Side-chain preferences of a minibinder against a DUF4279 domain

A tyrosine on a strand near the C-terminus of the target, a DUF4279 domain-containing protein from Verminephrobacter, meets both helices of the 71-residue minibinder examined here. All structures and outcomes below come from computation, and none has been checked by experiment.

Target: MFQKSKTPNHVYTVELVFMGEPSEISDRLNLQPNNAFSQSQNRPPPSRQHPPYWGYNGERETGYQSRWESLEDGLIFLLEVMDSRREKIIAIGHQFNGHWWCGHFQSSFDGGPTLSAKLLVEISNYEIPLRIANYYRSEE

Starting binder: MSDEEDFLLSAAEQFAAQESVDFTISAREDGEDSLTANVRVPPDAEAEVRHFLHHIQQALEKDITVNIHVD

Computed backbone of the complex, before any changes:
């Protein structure tokens, strides 16, 4: 029996992101991030400040995967994790530029994610955008 | 060297172009299942670069140790 390849042609990551001070967003959502950056942590701010952010990918939850072969499955997982916080997410989404951040890491130029109509409706119920950032291996 | 090292460097270049951020990255294999990435970033790009690196660490099969030097 052969083990499967560990480098599929399409890999996805999913995360709920807000742009703002992590401690404030954690308080508003009653949820700690797993990926955050605060501009006050390391040094005096530069003349143009970089945005702080709060991010959570569900890593403390049952069913978590660090990467997904199906964007649909990854988003379904994350929406289930966030379901009890939907109203809180709506309440702060505009203020903190909330969005679903999806990474798409691909080693072939063919294909892309398919998202069901049902999932699209459920994503829209959070009233924040979905962003997909695409990265591919260059052919040489 | 490895397919995953090449992917890391290519994805970082694409991210830099897509987001118009200026940083440098180099990588080397430390063994069969691990990489070390050395990143030099200006302070006004640190947040965006850290966010990107977090996601690519999840996406690649190798364990990646990231060393970030803020200019």
């Amino acid at each position: 029996m052969f083990q499967k390849s560990k480098t599929p042609n399409h890999v996805y990551t999913v995360e709920l992101v807000f742009m703002g001070e992590p401690s404030e967003i954690s308080d508003r959502l009653n949820l700690q991030p797993n990926n955050a950056f605060s501009q006050s942590q390391n040094r005096p701010p530069p003349s143009r400040q970089h945005p702080p952010y709060w991010g959570y990918n569900g890593e403390r939850e049952t069913g978590y995967q660090s990467r997904w072969e199906s964007l649909e499955d990854g988003l379904i997982f994350l929406l289930e994790v966030m379901d009890s916080r939907r109203e809180k997410i709506i309440a702060i989404g505009h203020q903190f530029n909330g969005h679903w951040w999806c990474g798409h890491f691909q080693s072939s130029f063919d294909g892309g994610p398919t998202l069901s109509a049902k999932l699209l409706v459920e994503i829209s119920n959070y009233e924040i955008p979905l962003r997909i950032a695409n990265y591919y291996r260059s052919e040489e | 060297m490895s397919d995953e090292e090449d992917f890391l460097l290519s994805a970082a270049e694409q991210f830099a172009a897509q987001e118009s951020v200026d940083f440098t990255i180099s990588a080397r294999e430390d063994g069969e299942d691990s990489l070390t990435a050395n990143v030099r970033v200006p302070p006004d790009a640190e947040a965006e670069v850290r966010h990107f690196l977090h996601h690519i660490q999840q996406a690649l099969e190798k364990d990646i140790t990231v060393n970030i030097h803020v200019d």

That tyrosine, target Y135, lies against binder F7, A11, Q14 and F15 in helix 1 and F52 in helix 2. Helix 2 also crosses target F37, Y53, W101 and F105. Each variant edits the current lead, initially the starting binder, and is compared with it. Edits always refer to the binder.

S10H+A11L+H55T is predicted to destabilize the complex strongly. In helix 1, H10 gives up serine's hydrogen bonds to target Y136 and S138, while L11 adds contact with target F105. In helix 2, T55 stays near target W101 but loses histidine's hydrogen bonds to target T13 and E15, probably because threonine is too short.

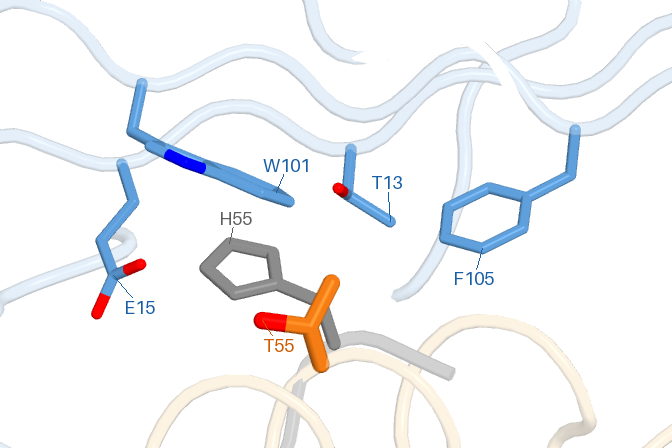
H55T beside target T13, E15, W101 and F105, with the old side chain gray, the new one orange and target residues blue. Here and below, any dashes link polar atoms that lie close in one sampled model; some don't hold up in repeat predictions, and the text doesn't count them.

With E19K+I56V+E61Q, predicted affinity falls. The charge reversal at 19 removes a salt bridge to target R131. Neutral Q61, in the loop after helix 2, trades its salt bridge to target R67 for hydrogen bonds with target S66 and R67. V56 still touches target F105, so the lost charge pairs are the likelier cause.

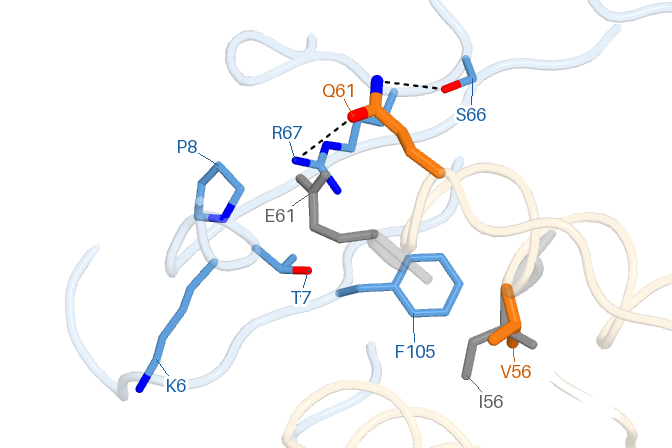
E61Q and I56V with target K6, S66, R67 and F105.

S10K+E19D+E61Q is predicted to bind much worse. The same salt bridges disappear, suggesting that aspartate at 19 has the charge but not the reach for target R131. K10 also forfeits serine's hydrogen bonds and only grazes target S138, which may add to the cost.

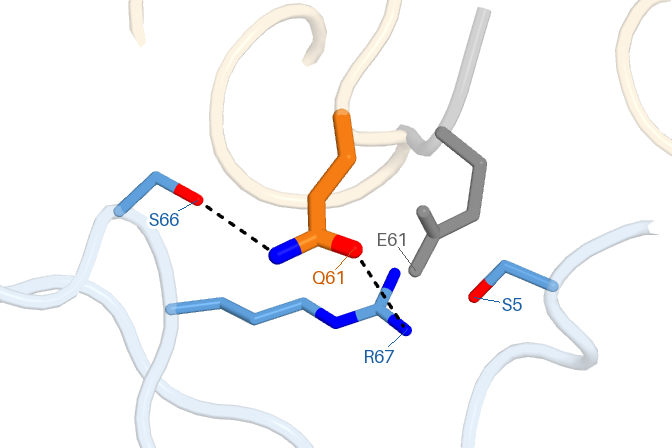
E61Q with target S5, S66 and R67, the old binder overlaid on the new pose.

Predicted affinity drops sharply for A11G+E48L+H55N. L48 gains contact with target H50, but G11 lacks the methyl group that rested on target Y135, and glycine tends to loosen helices. N55, though polar, scarcely reaches target T13, E15 or W101, so that site is probably left underfilled.

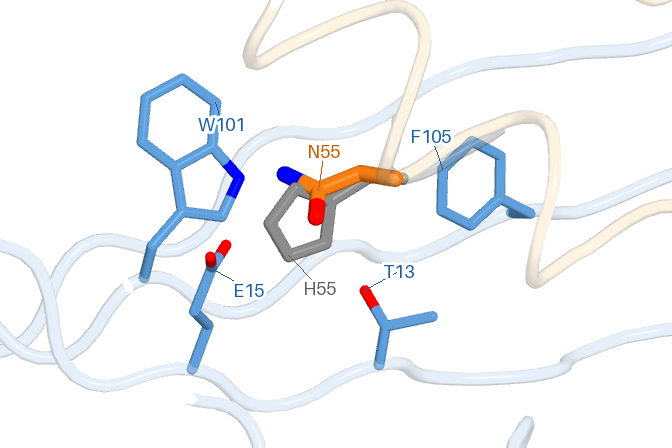
H55N with target T13, E15, W101 and F105.

F7V+H51Y+I56Y is predicted to be severely damaging, and its placement on the target is too uncertain for contacts to be interpreted. In the current lead, F7 covers the target patch around F105 and Y135, H51 hydrogen-bonds to target E15 and Y53, and I56 meets target F105. Shrinking the first while enlarging the others may spoil the fit.

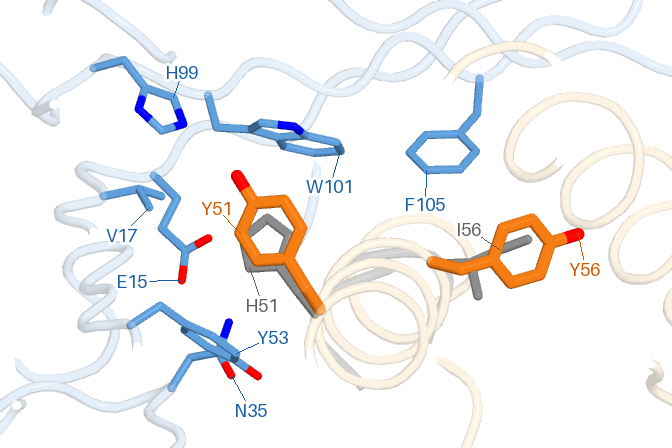
H51Y and I56Y with target E15, Y53, W101 and F105.

E4D+D6R+A47G is predicted to stabilize the complex and becomes the current lead. The contacts do not readily explain this. D4 has no persistent partner, R6 only brushes target S138, and G47 loses most of alanine's contact with target F37 and Y53. Elsewhere, binder E61 gains a hydrogen bond to target S66.

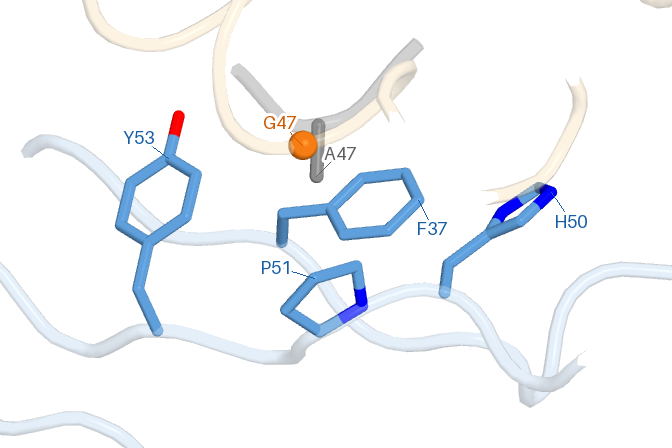
A47G with target F37, H50, P51 and Y53.

A large fall in predicted affinity accompanies A11I+F15S+E61D. I11 reaches target F105, but S15 cannot replace the aromatic ring against target Y135. Binder F52 and I56 also lose their contacts with target Y135 and F105, suggesting a disrupted hydrophobic cluster. The shorter D61 keeps the hydrogen bond to target S66 but not the salt bridge to target R67.

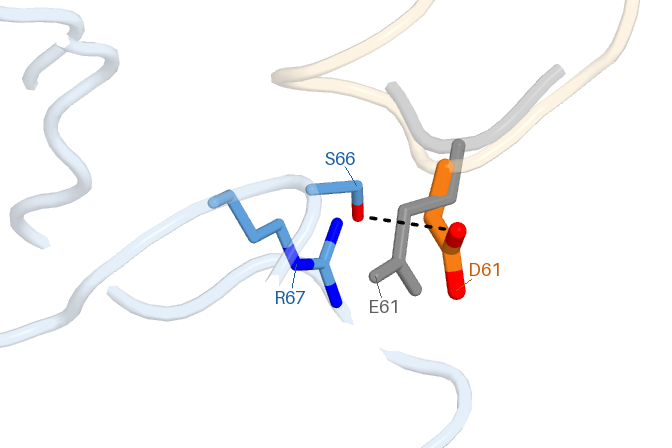
E61D with target S66 and R67.

R6E+E46Y+L60T is predicted to bind far worse. E6 forms a salt bridge with target R137, while Y46, in helix 2, gives one up with target R43 and lies against target F37 and H50. Position 60 has little target contact before or after, so leucine may matter within the binder itself. The contacts leave the size of the loss unexplained.

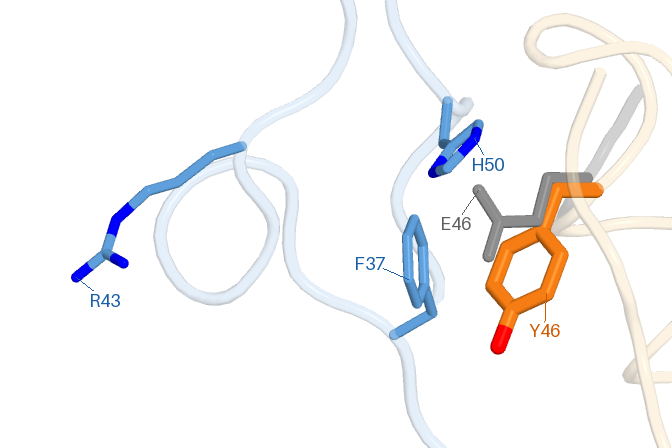
E46Y with target F37, R43 and H50.

D33R+D44V+Q58S is predicted to destabilize the complex. In the binder's loops, R33 finds no partner, and V44 replaces a salt bridge to target R48 with a backbone hydrogen bond. In helix 2, S58 loses glutamine's contact with target T13 and its hydrogen bond to the target S66 backbone. Removing acids near target K4 and R48 may be unfavorable.

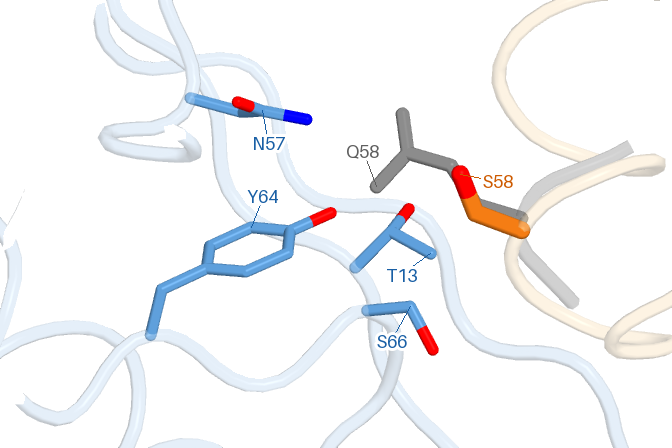
Q58S with target T13, N57, Y64 and S66.

F7D+A11W+H54T is predicted to be tolerated, with no clear change, and the current lead stays. D7 leaves target F105 but forms a salt bridge with target R137. One helical turn away, W11 spreads over target F105, Y135 and Y136, plausibly replacing the lost aromatic surface. T54 touches target N35, as histidine does.

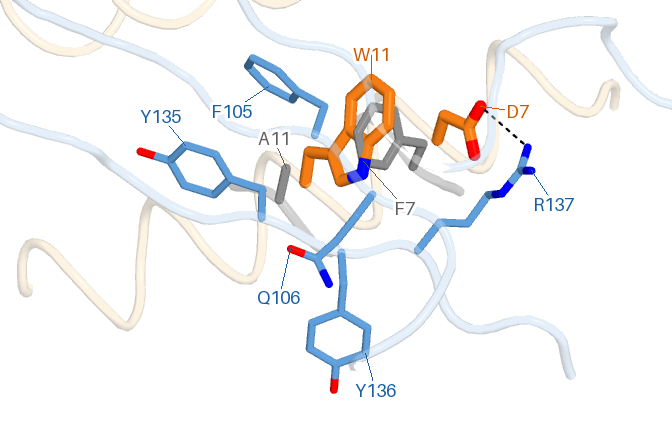
A11W and F7D with target F105, Y135, Y136 and R137.

For S10D+Q58L+K62V, predicted affinity rises, and this variant becomes the current lead. D10 loses the hydrogen bond to target Y136 but puts a negative charge near target R137. L58 rests against target S66 without glutamine's hydrogen bond, and V62 removes a positive charge near target K6. Binder F7 regains contact with target Q106 and Y135. Better charge matching and packing may both contribute, but no edit is isolated.

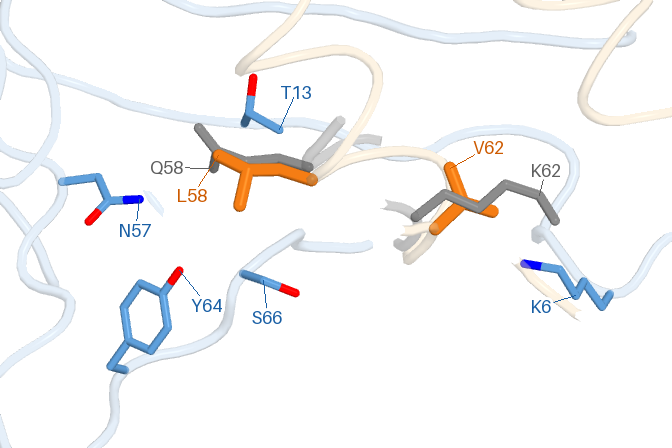
Q58L and K62V with target K6, T13, Y64 and S66.

P43Y+E48N+H55M leaves predicted affinity about the same and is not carried forward. Y43, in a loop, gains contact with target R43, P46 and H50, while N48 withdraws from target H50. M55 lacks histidine's hydrogen bonds but lies across target T13, W101, F105 and Y135. Given the threonine and asparagine variants, filling this site may matter more than polarity.

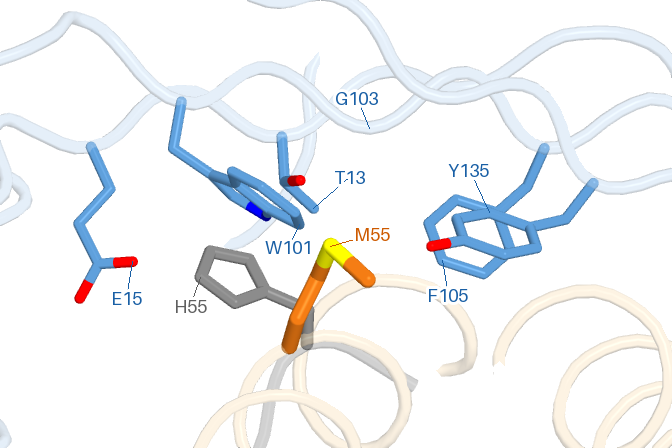
H55M with target T13, E15, W101, F105 and Y135.

A11G+P43T+R50A is predicted to be highly damaging, and the binder adopts a different pose. G11 leaves target Y135, T43 ends up near target R67, and position 50 moves from target F37 to target W101, F105 and Y135. Trimming side chains on both helices may remove features that set the original orientation.

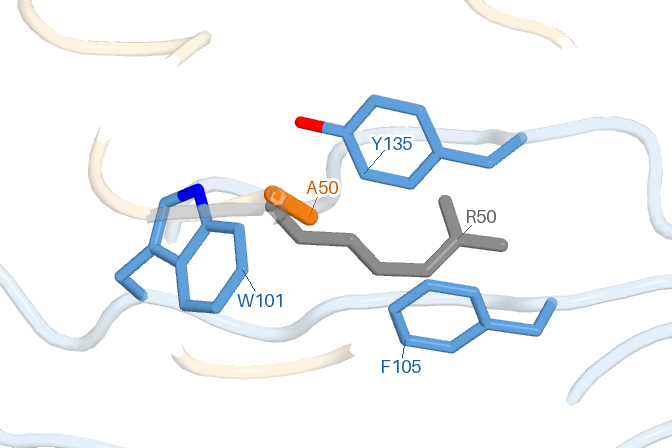
R50A with target W101, F105 and Y135, the old binder overlaid on the new pose.

R6W+F7V+A11D is predicted to destabilize the complex greatly, with a shifted pose. W6 loses arginine's contacts with target R137 and S138, and V7 makes no lasting contact. D11 leaves target Y135 for a salt bridge with target R137, and binder Q14 loses its hydrogen bond to target Y136. Unlike the F7D variant, this one has no tryptophan at 11 to stand in for F7.

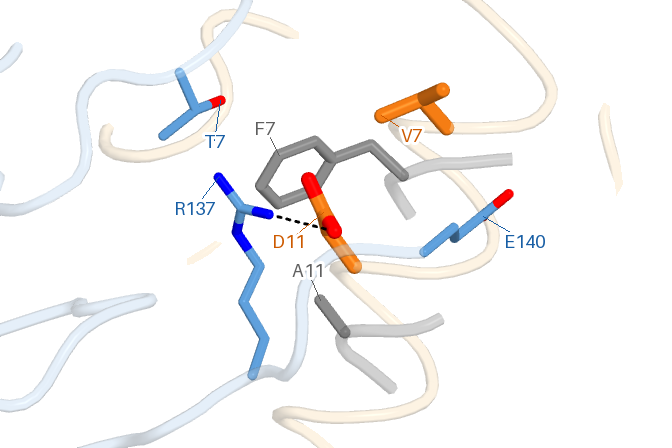
F7V and A11D with target T7, R137 and E140, the old binder overlaid on the new pose.

R6A+Q18M+G47R is predicted to bind worse. A6 and M18 give up hydrogen bonds to the target backbone at S138 and N134, respectively, although M18 touches target Y135. R47 reaches widely across target M19, F37, H50, P51 and Y53. That added contact apparently fails to offset the losses, or carries its own cost in burying a charge.

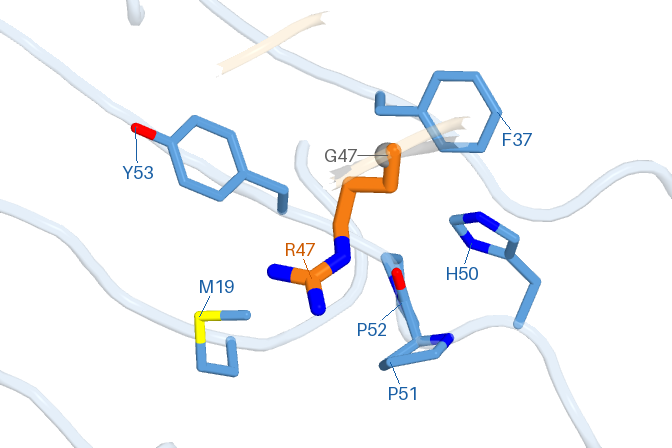
G47R with target M19, F37, H50, P51 and Y53.

Predicted affinity falls steeply with A11G+L58Q+L60F. Glycine again nearly loses touch with target Y135, and F60 lacks the backbone hydrogen bond that L60 makes to target K6. The restored Q58 hydrogen-bonds to target N57 and S66 without rescuing the variant. A11G recurs in heavy losses, which implicates it, although it never appears alone.

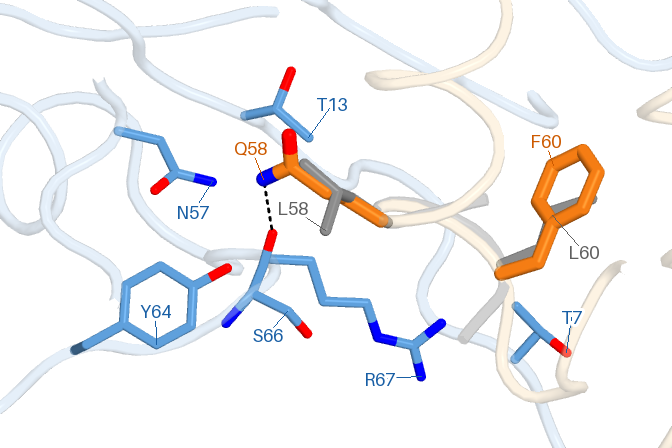
L58Q and L60F with target T13, N57, S66 and R67.

E19R+D33E+A45R is predicted to be damaging. E19 has no persistent partner in the current lead, but R19 brings a positive charge close to target R131, probably causing repulsion. E33 keeps aspartate's charge yet loses its salt bridge to target K6. R45, in a loop, gains no contact.

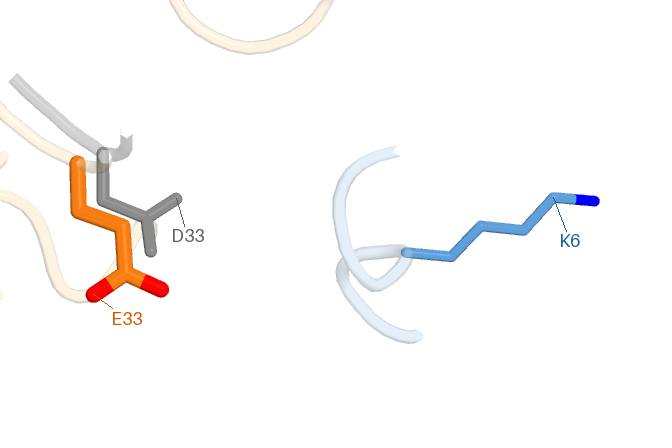
D33E with target K6.

F7L+Q14Y+E48S lowers predicted affinity. L7 touches target T7 and R137 but no longer reaches target F105, Q106 or Y135. Y14 stays against target Y135 and Y136 without glutamine's hydrogen bond to the Y136 backbone, and S48 exchanges packing for a backbone hydrogen bond with target H50. Binder D3 and D44 also lose salt bridges, so the cost is probably shared.

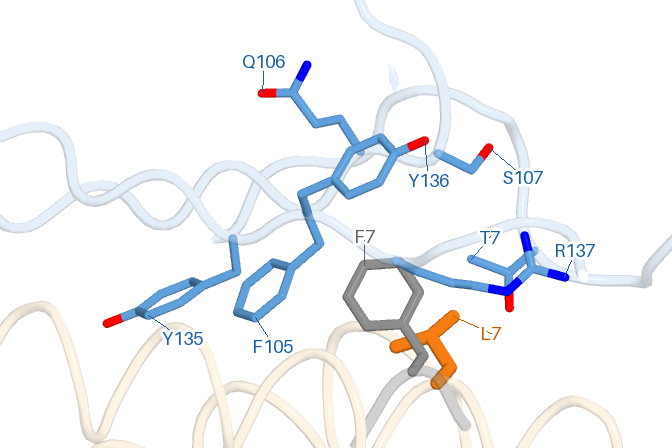
F7L with target T7, F105, Q106, Y135 and R137.

The best design overall carries E4D+D6R+A47G and S10D+Q58L+K62V. It is predicted to bind better than the start, and its interface is modelled with confidence.

Final binder: MSDDERFLLDAAEQFAAQESVDFTISAREDGEDSLTANVRVPPDAEGEVRHFLHHIQLALEVDITVNIHVD

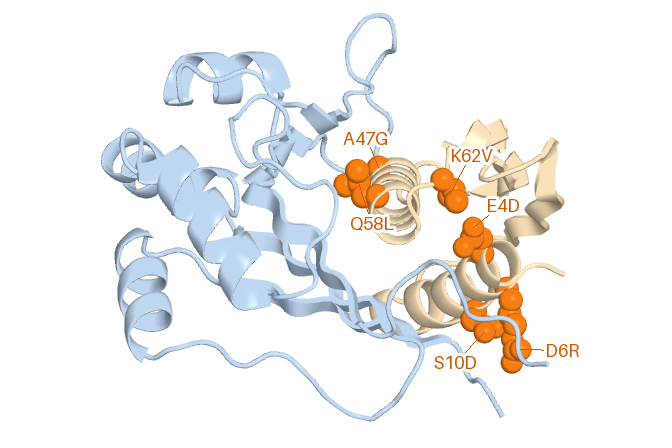
The final complex, with the target pale blue, the binder pale orange and side chains that differ from the start as orange spheres.

Because edits come in groups, preferences at single positions remain inferences. The predictions favor hydrophobic cover over target F105 and Y135, supplied by binder F7, A11, F15, F52 and I56. An aromatic ring at 7 seems preferable unless tryptophan at 11 compensates. Around target E15 and W101, they favor keeping binder H51 and filling position 55 with histidine or methionine. Binder R6, Q14 and Q18 supply hydrogen bonds to the target backbone at S138, Y136 and N134.

At the basic rim, the predictions favor acids of suitable length: binder D33 for target K6, D44 for target R48, E61 for target R67, and E19 near target R131. The best design also has D3 and D10 near target R137, a small residue at 47 and leucine at 58. They disfavor glycine at 11, valine or leucine at 7, short polar residues at 15 or 55, positive charge at 10 or 19, and replacing L60. New contacts at the edges generally do not make up for weakening the aromatic center or its surrounding charge pairs.